# A nanobody interface on a DUF4019 domain

The surface under study, on a DUF4019 domain-containing protein, combines a helical face with a neighbouring strand and a short helix beyond it. A 118-residue nanobody covers it using all three CDR loops. Every structure and binding outcome described here comes from computation, not from measurement.

Target sequence: MALLAAACGVKENMELAGQEVESFHSQYDKQDYPAIWRTTSREFRKVTTEKDFERLLVAIRTKLGAVKSSEQSGWQANTNNGVSTVVINTKTSFEKGDGIETFTFVKEGEGLKLLGYNINSDALIYN

Starting nanobody: QVQLVETGGGLVQAGGSLRLSCATSGFTGPPLLQGWYRQAPGKERELVASIDLLDIKKYADSVKGRFTISRDNAKNTISLEMNSLKPDDTAVYYCNIIKGLGPGSGNWGQGTQVTVSS

Co-folded model of the target and the binder:
Amino acid sequence: MALLAAACGVKENMELAGQEVESFHSQYDKQDYPAIWRTTSREFRKVTTEKDFERLLVAIRTKLGAVKSSEQSGWQANTNNGVSTVVINTKTSFEKGDGIETFTFVKEGEGLKLLGYNINSDALIYN
Amino acid sequence: QVQLVETGGGLVQAGGSLRLSCATSGFTGPPLLQGWYRQAPGKERELVASIDLLDIKKYADSVKGRFTISRDNAKNTISLEMNSLKPDDTAVYYCNIIKGLGPGSGNWGQGTQVTVSS
């Protein structure tokens, strides 16, 4: 029973994480960085201010443009000391180049909050 | 493993100049933000200068006009040119890069001592 319950929880969190990635991309496309900020976890906010967060997203958006398409390329779910996290990797085509994104979410209450975001793209250098 | 190594610190007389350099390695793609911080004894670490993906630079008011941050993406280095040094600039200077957003996204060097004698 415990193994089956853990599998159901992972599947639910994976579905929620996929929805959060889609929401992130939608808000990113609209340049609605305050909306993305509202999805960040408490731990995220301890190390990043809203001003710095928005500054860095503006820079990424300027270099890469809007999302044209994106597909999940990998995932990882972990529970460590009672803290559940989900990592989603995407292969994303932007208007100005391609990149690999890594989203890290943490469970806070019934929902998932953004804990980390990384983007690796050569276009960040050359654009 | 990300590594940052600061060089160029030392002892200099007031009014003098130093150039700090930070060699970075162990990562792919450009950092989102790179910068220099300093910490004097008994004080909190403070931002000195930063440079972002768009080459927008920010400086602490206390160093504006005297210090210049620069970046060489080909060599994975950032530098801090420090002119008109004052005794109040005495501190350990740390290089910092931020590769992503959120906890664990920042990386620090070991620091280099800058001492400005009167």

Residues are numbered sequentially along each chain, without an antibody numbering scheme. All changes are in the binder, and each mutant is built from and compared with the current lead, initially the starting nanobody.

## The helical face and the strand edge

The first mutant, L33R/L53I, is predicted to strengthen binding. In CDR1, L33 only packs against target L56, whereas arginine keeps that contact and adds a salt bridge to target D52. In CDR2, I53 retains the leucine's contacts with target A59 and L124 and also reaches K63. The binder's own D52 loses its salt bridge to target R55, but the exchange appears worthwhile, perhaps because arginine offers both a greasy stem and a complementary charge. Both changes enter the lead.

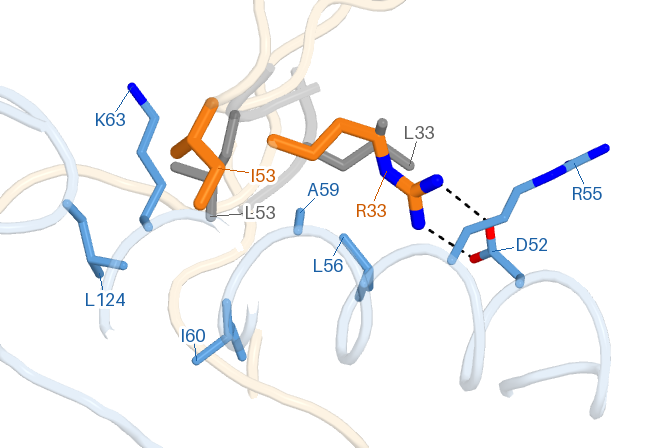
L53I and L33R near target D52, L56, A59 and K63, with old side chains in gray, new ones in orange and target residues in blue. Only one of the repeated predictions is pictured each time, with dashes for its possible hydrogen bonds; the description keeps to bonds found in a majority of the models.

Predicted binding is weaker for P30W/G100N/G102Q/P103Y. In CDR1, W30 gains a backbone hydrogen bond with target S121 but gives up the proline's packing on L124. In CDR3, N100 only grazes the target and Q102 rests on target V47, while Y103 keeps none of the proline's contacts with target E43, F44, V47 and L115. The binder shifts and R33 loses its salt bridge, suggesting that the larger side chains, taken together, do not fit the original pose.

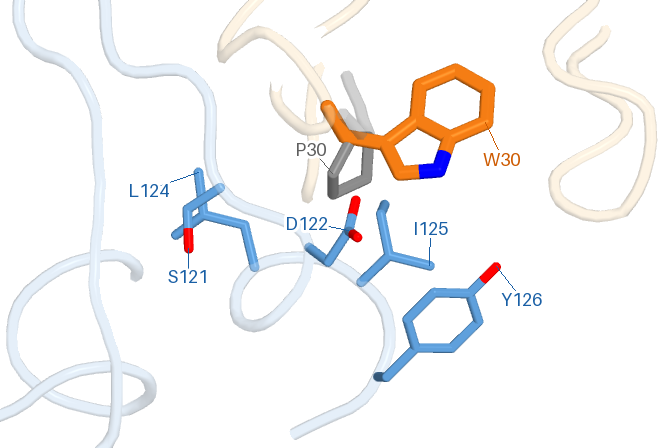
P30W beside target S121, L124 and I125.

For G29S/P30T, the predicted effect is positive. Binder S29 packs on target N118 in place of the glycine's backbone hydrogen bond to N120. T30 still packs on target L124 and I125, and now hydrogen-bonds to N120 and to the backbones of I119 and S121. Unlike proline, threonine has a backbone NH and a hydroxyl, which plausibly suit an exposed strand edge. Binder T28 loses its bond to target N120, while I53 gains contact with target I60 and framework N73 with target I125. This mutant becomes the current lead.

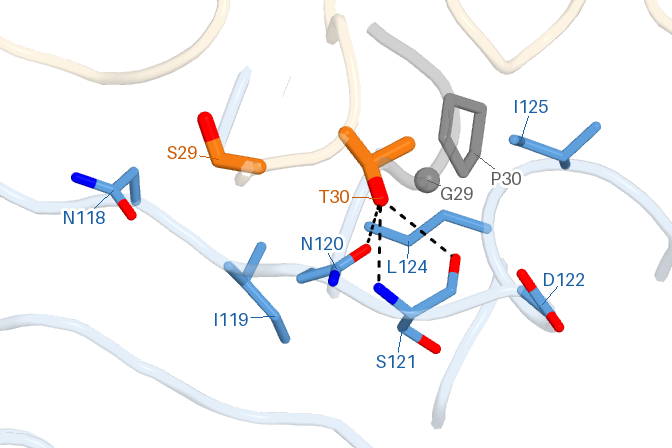
P30T and G29S along target N118 to S121, with L124 and I125 nearby.

## Contacts around target F44, I60 and L124

I53L/K99L/L101N/P103F is predicted to weaken binding greatly, and no reliable bound arrangement emerges. In the lead, binder L101 lies against target F44, F53, L56, L57 and Y117, with P103 on the adjoining patch. Asparagine would put a polar amide on that hydrophobic surface, and phenylalanine would need more room than proline. Either could be costly, but their effects cannot be separated from those of I53L on the helix or K99L near the strand.

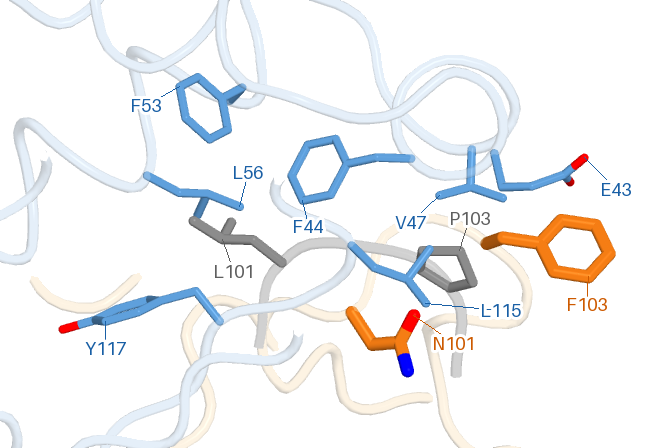
L101N and P103F laid onto the lead's pose, near target F44, V47, F53 and Y117.

With T30Y/I53Y, predicted binding is also much weaker, and the model cannot place the binder with confidence. Both original residues are compact and β-branched, and both touch target L124. Tyrosines may crowd this shared region, disturbing the hydrogen bonds of binder T30 and the packing of I53 on target A59, I60 and K63.

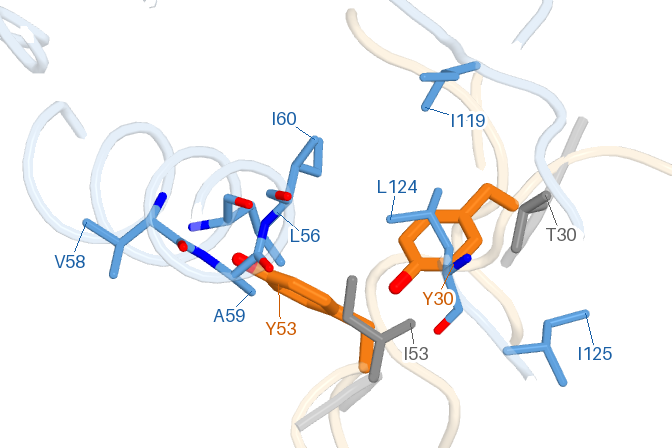
T30Y and I53Y laid onto the lead's pose, near target A59, I60, L124 and I125.

T30V/R33L has a negative predicted effect. Valine resembles threonine in shape and preserves packing on target L124 and I125, but the hydrogen bonds to I119, N120 and S121 disappear. Binder L33 only brushes the helix and cannot pair with target D52. The salt bridge from binder D52 to target R55 returns, apparently without making up for the lost polar contacts.

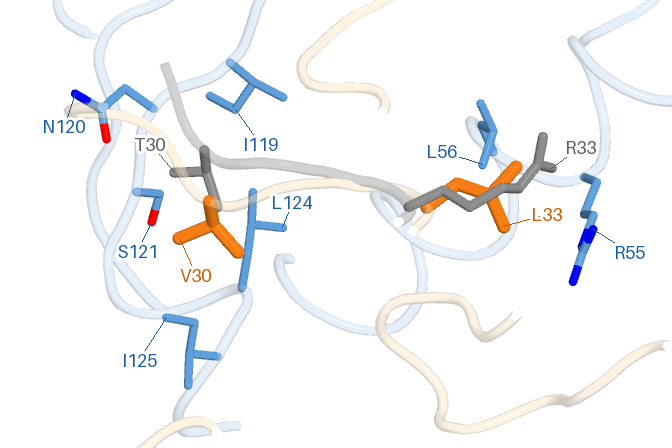
T30V and R33L with target R55, L56 and I119 to S121.

## CDR3 between helix and strand

Predicted binding is stronger with I98R/K99I/L101I/S105G. Binder R98 packs on target L56, where isoleucine made no lasting contact, and I99 forms a backbone hydrogen bond to target N118, which the lysine only skimmed. I101 keeps target F44, F53 and L56 and the backbone pairing with Y117, although it no longer packs on L57 or Y117. Position 105 stays clear of the target, and binder S29 now hydrogen-bonds to target N118. Better seating along the strand may explain the gain, but no single change can be credited. All four are carried forward.

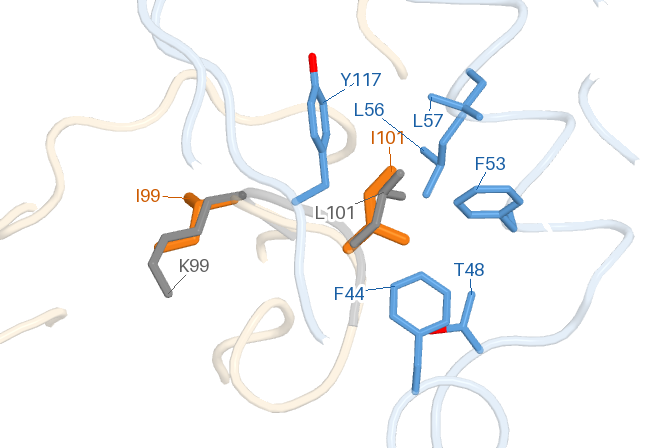
L101I and K99I near target F44, F53, L56 and Y117.

The mutant T30P/L32Y/R98Y/G100V is predicted to bind far more weakly and yields no dependable pose. Proline at binder position 30 removes the NH and hydroxyl available to the target strand. Tyrosines replace L32 and R98, which rest on target I60 and L56 respectively, and valine restricts the backbone at G100. Lost hydrogen bonds and crowding are both plausible causes.

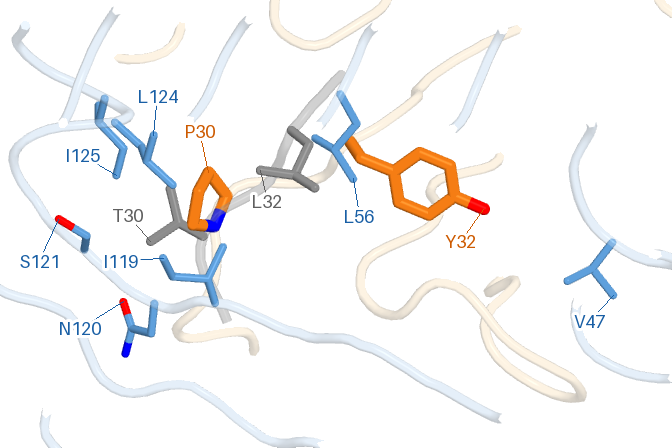
T30P and L32Y near target L56, I119, S121 and L124.

L32V/I101L is predicted to weaken binding. Binder V32 keeps target I60 and adds L56, while L101 regains packing on target L57 and Y117. However, binder S29 and I99 lose their hydrogen bonds to target N118, which instead bonds to the backbone of binder G100. Touching more residues is thus no guarantee of improvement, and the rearrangement at the strand may outweigh the added packing.

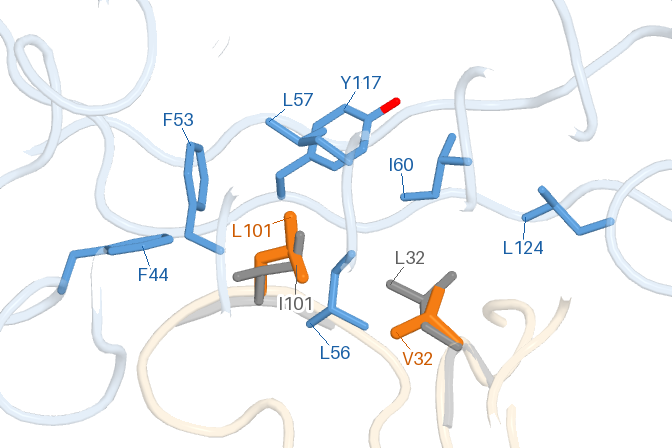
I101L and L32V among target F44, F53, L56, L57 and I60.

For T30V/I101L, the predicted effect is strongly negative. Binder L101 again extends to target L57 and Y117, while V30 retains its packing but loses the hydrogen bonds to the backbones of target I119 and S121. Both mutants carrying T30V lose these bonds and fare worse, which points to a role for the hydroxyl, although valine is never tested alone. The contacts do not fully explain the size of this drop.

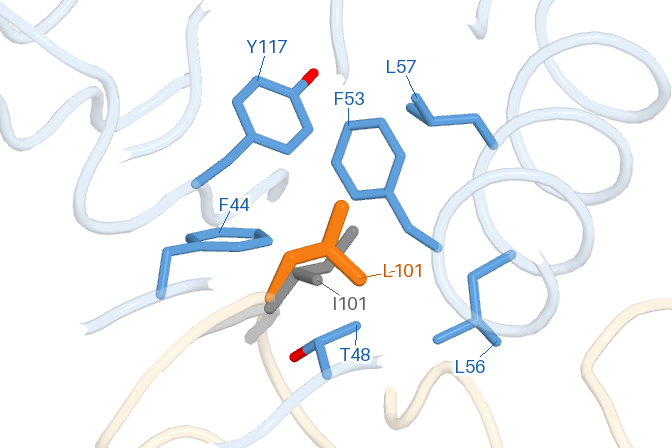
I101L facing target F44, F53, L56, L57 and Y117.

## CDR1 beside target N118

Restoring two starting residues with S29G/R98I makes predicted binding weaker. Binder G29 lacks the serine's hydrogen bond to target N118 and lies only loosely along the strand, while I98 loses the arginine's contact with target L56. Binder I53 also loses its backbone hydrogen bond to target K63. The result is consistent with a contribution from S29, R98 or both.

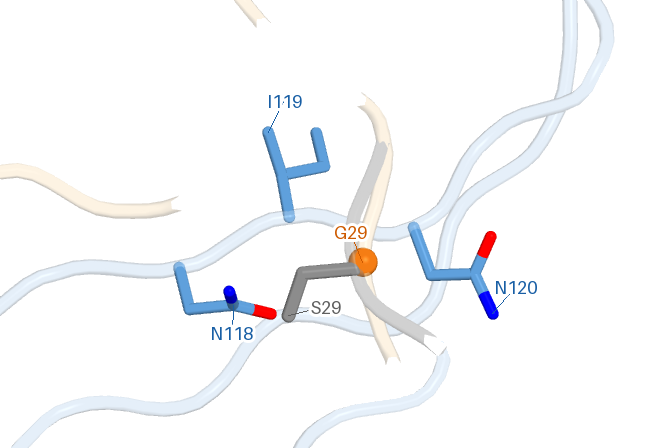
S29G beside target N118, I119 and N120.

S29K/R33N weakens predicted binding sharply. Lysine packs on target N118 without forming the serine's hydrogen bond, and the short, neutral asparagine loses the salt bridge to target D52. Binder I99 also loses its bond to target N118. As with T30V/R33L, binder D52 pairs with target R55 once R33 is gone, and again this seems an inadequate substitute.

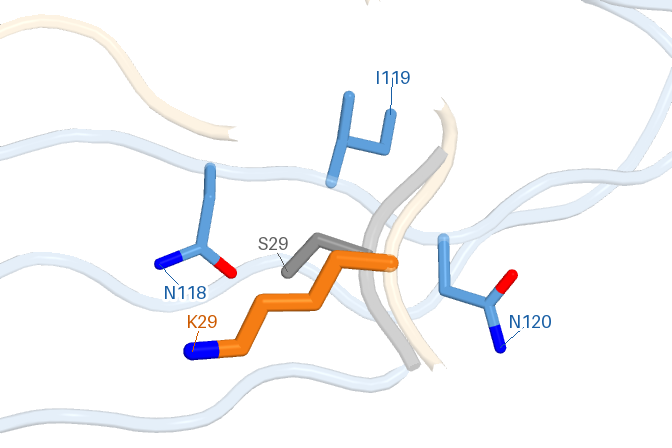
S29K next to target N118, I119 and N120.

## The CDR3 tip and the rim of the helix

The predicted effect of R33Y/I53N/I101F/P103S is strongly negative, with no well-defined complex. Tyrosine removes the charge facing target D52, and asparagine and serine put polar groups where binder I53 and P103 make largely nonpolar contacts. F101 remains hydrophobic but may be too bulky beside target F44 and F53. With so many contacts altered, the cause cannot be assigned.

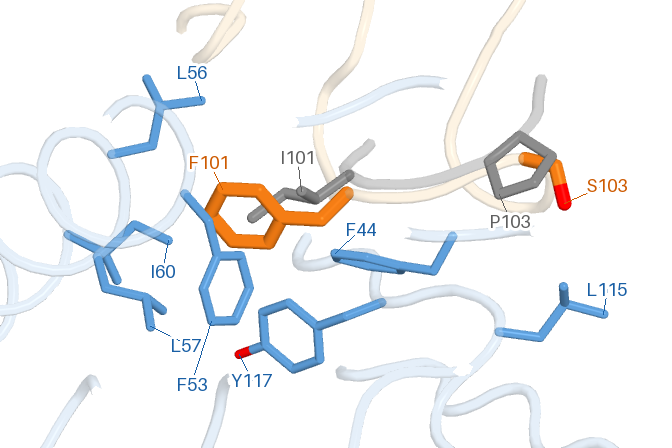
I101F and P103S near target F44, F53, L56 and L115.

S29Y/G100V/I101V/G102P likewise gives much weaker predicted binding and an uncertain placement. Tyrosine replaces the small serine that bonds to target N118, and V101 offers less side chain to target F44, F53 and L56. The flanking binder glycines hardly touch the target, but they may permit a turn that valine and proline would hinder.

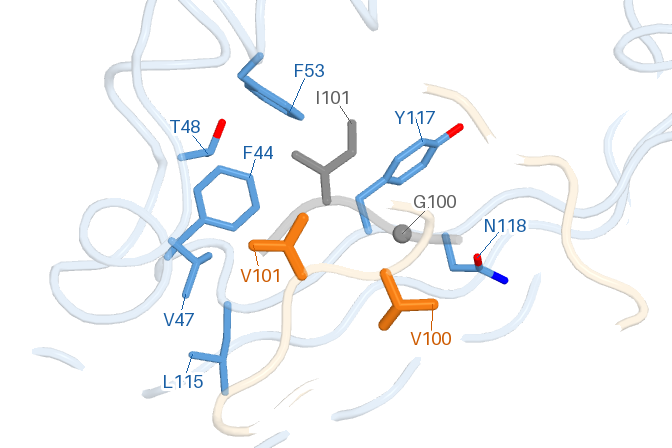
I101V and G100V near target F44, V47, F53 and Y117.

L32Y/P103E is predicted to weaken binding severely, again leaving no trustworthy pose. Tyrosine is larger than the leucine resting on target I60. Glutamate would bring a negative charge close to target E43 and onto the nonpolar patch of F44, V47 and L115. Crowding and repulsion are reasonable explanations, though neither change is isolated.

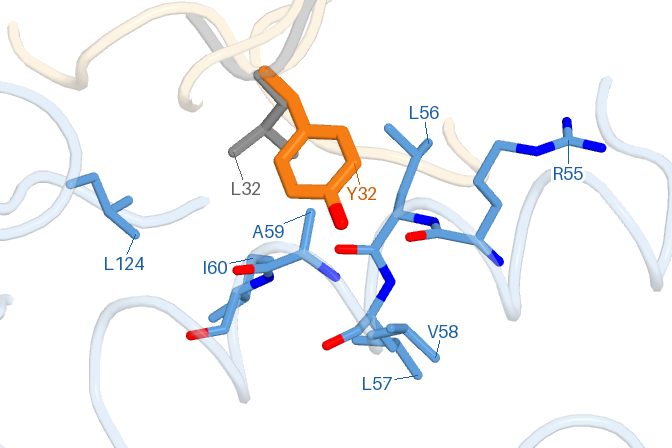
L32Y laid onto the lead's pose, near target L56, I60 and L124.

With L54G/G100S, predicted binding is far weaker. Binder L54 covers target A59, T62 and K63, whereas glycine scarcely reaches A59. The neighbouring I53 loses its packing on target A59 and I60 and its backbone bond to K63, although it gains L124. Binder S100 adds a hydrogen bond to the backbone of target Y117, but this seems to count for little against the loosened CDR2.

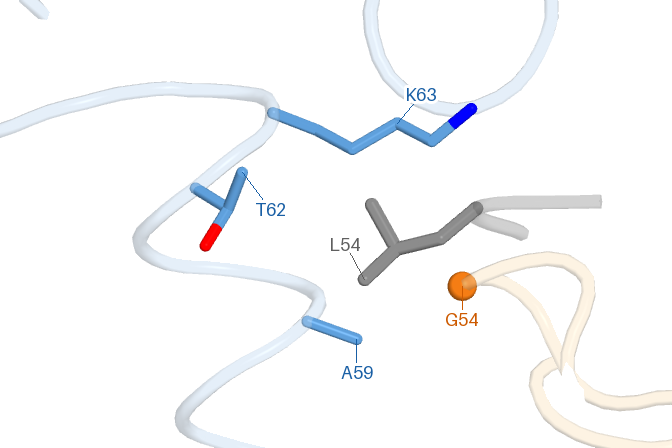
L54G opposite target A59, T62 and K63.

## What the target asks of a binder

The best design is G29S/P30T/L33R/L53I/I98R/K99I/L101I/S105G. Its modelled interface is confident, and its predicted binding is much stronger than that of the starting nanobody.

Final nanobody: QVQLVETGGGLVQAGGSLRLSCATSGFTSTPLRQGWYRQAPGKERELVASIDILDIKKYADSVKGRFTISRDNAKNTISLEMNSLKPDDTAVYYCNIRIGIGPGGGNWGQGTQVTVSS

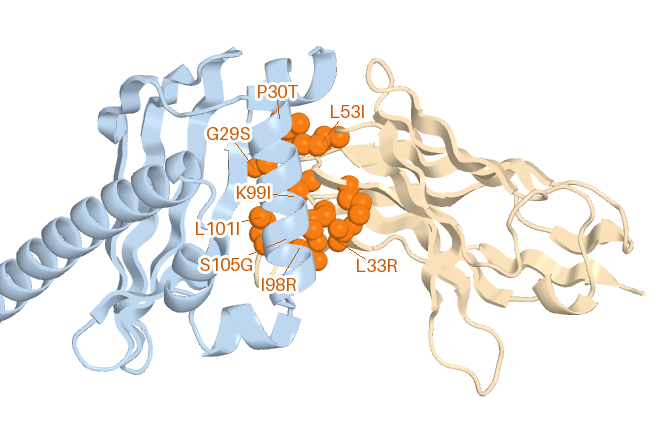
The whole final complex, with the target in pale blue, the binder in pale orange and side chains that differ from the start as orange spheres.

Along the target's strand edge, the predictions favor small hydrogen-bonding residues: serine at binder position 29 for target N118, and threonine at 30 for the backbones of target I119 and S121 and for packing on L124 and I125. The backbones of binder I99 and I101 continue this bonding at target N118 and Y117.

On the helical face, they favor medium-sized aliphatic side chains, with binder L32, I53 and L54 covering target A59, I60, T62 and K63, and I101 against target F44, F53 and L56. Binder P103 suits the patch around target V47 and L115. Arginine is favored at 33, opposite target D52, and at 98, over target L56.

The predictions argue against aromatic residues at binder positions 29, 30, 32, 53, 101 and 103, polar residues on the hydrophobic patches, removal of the L54 side chain, and replacement of the glycines flanking I101. Because every mutant combines changes, these preferences are inferences from combinations, not established effects of single residues.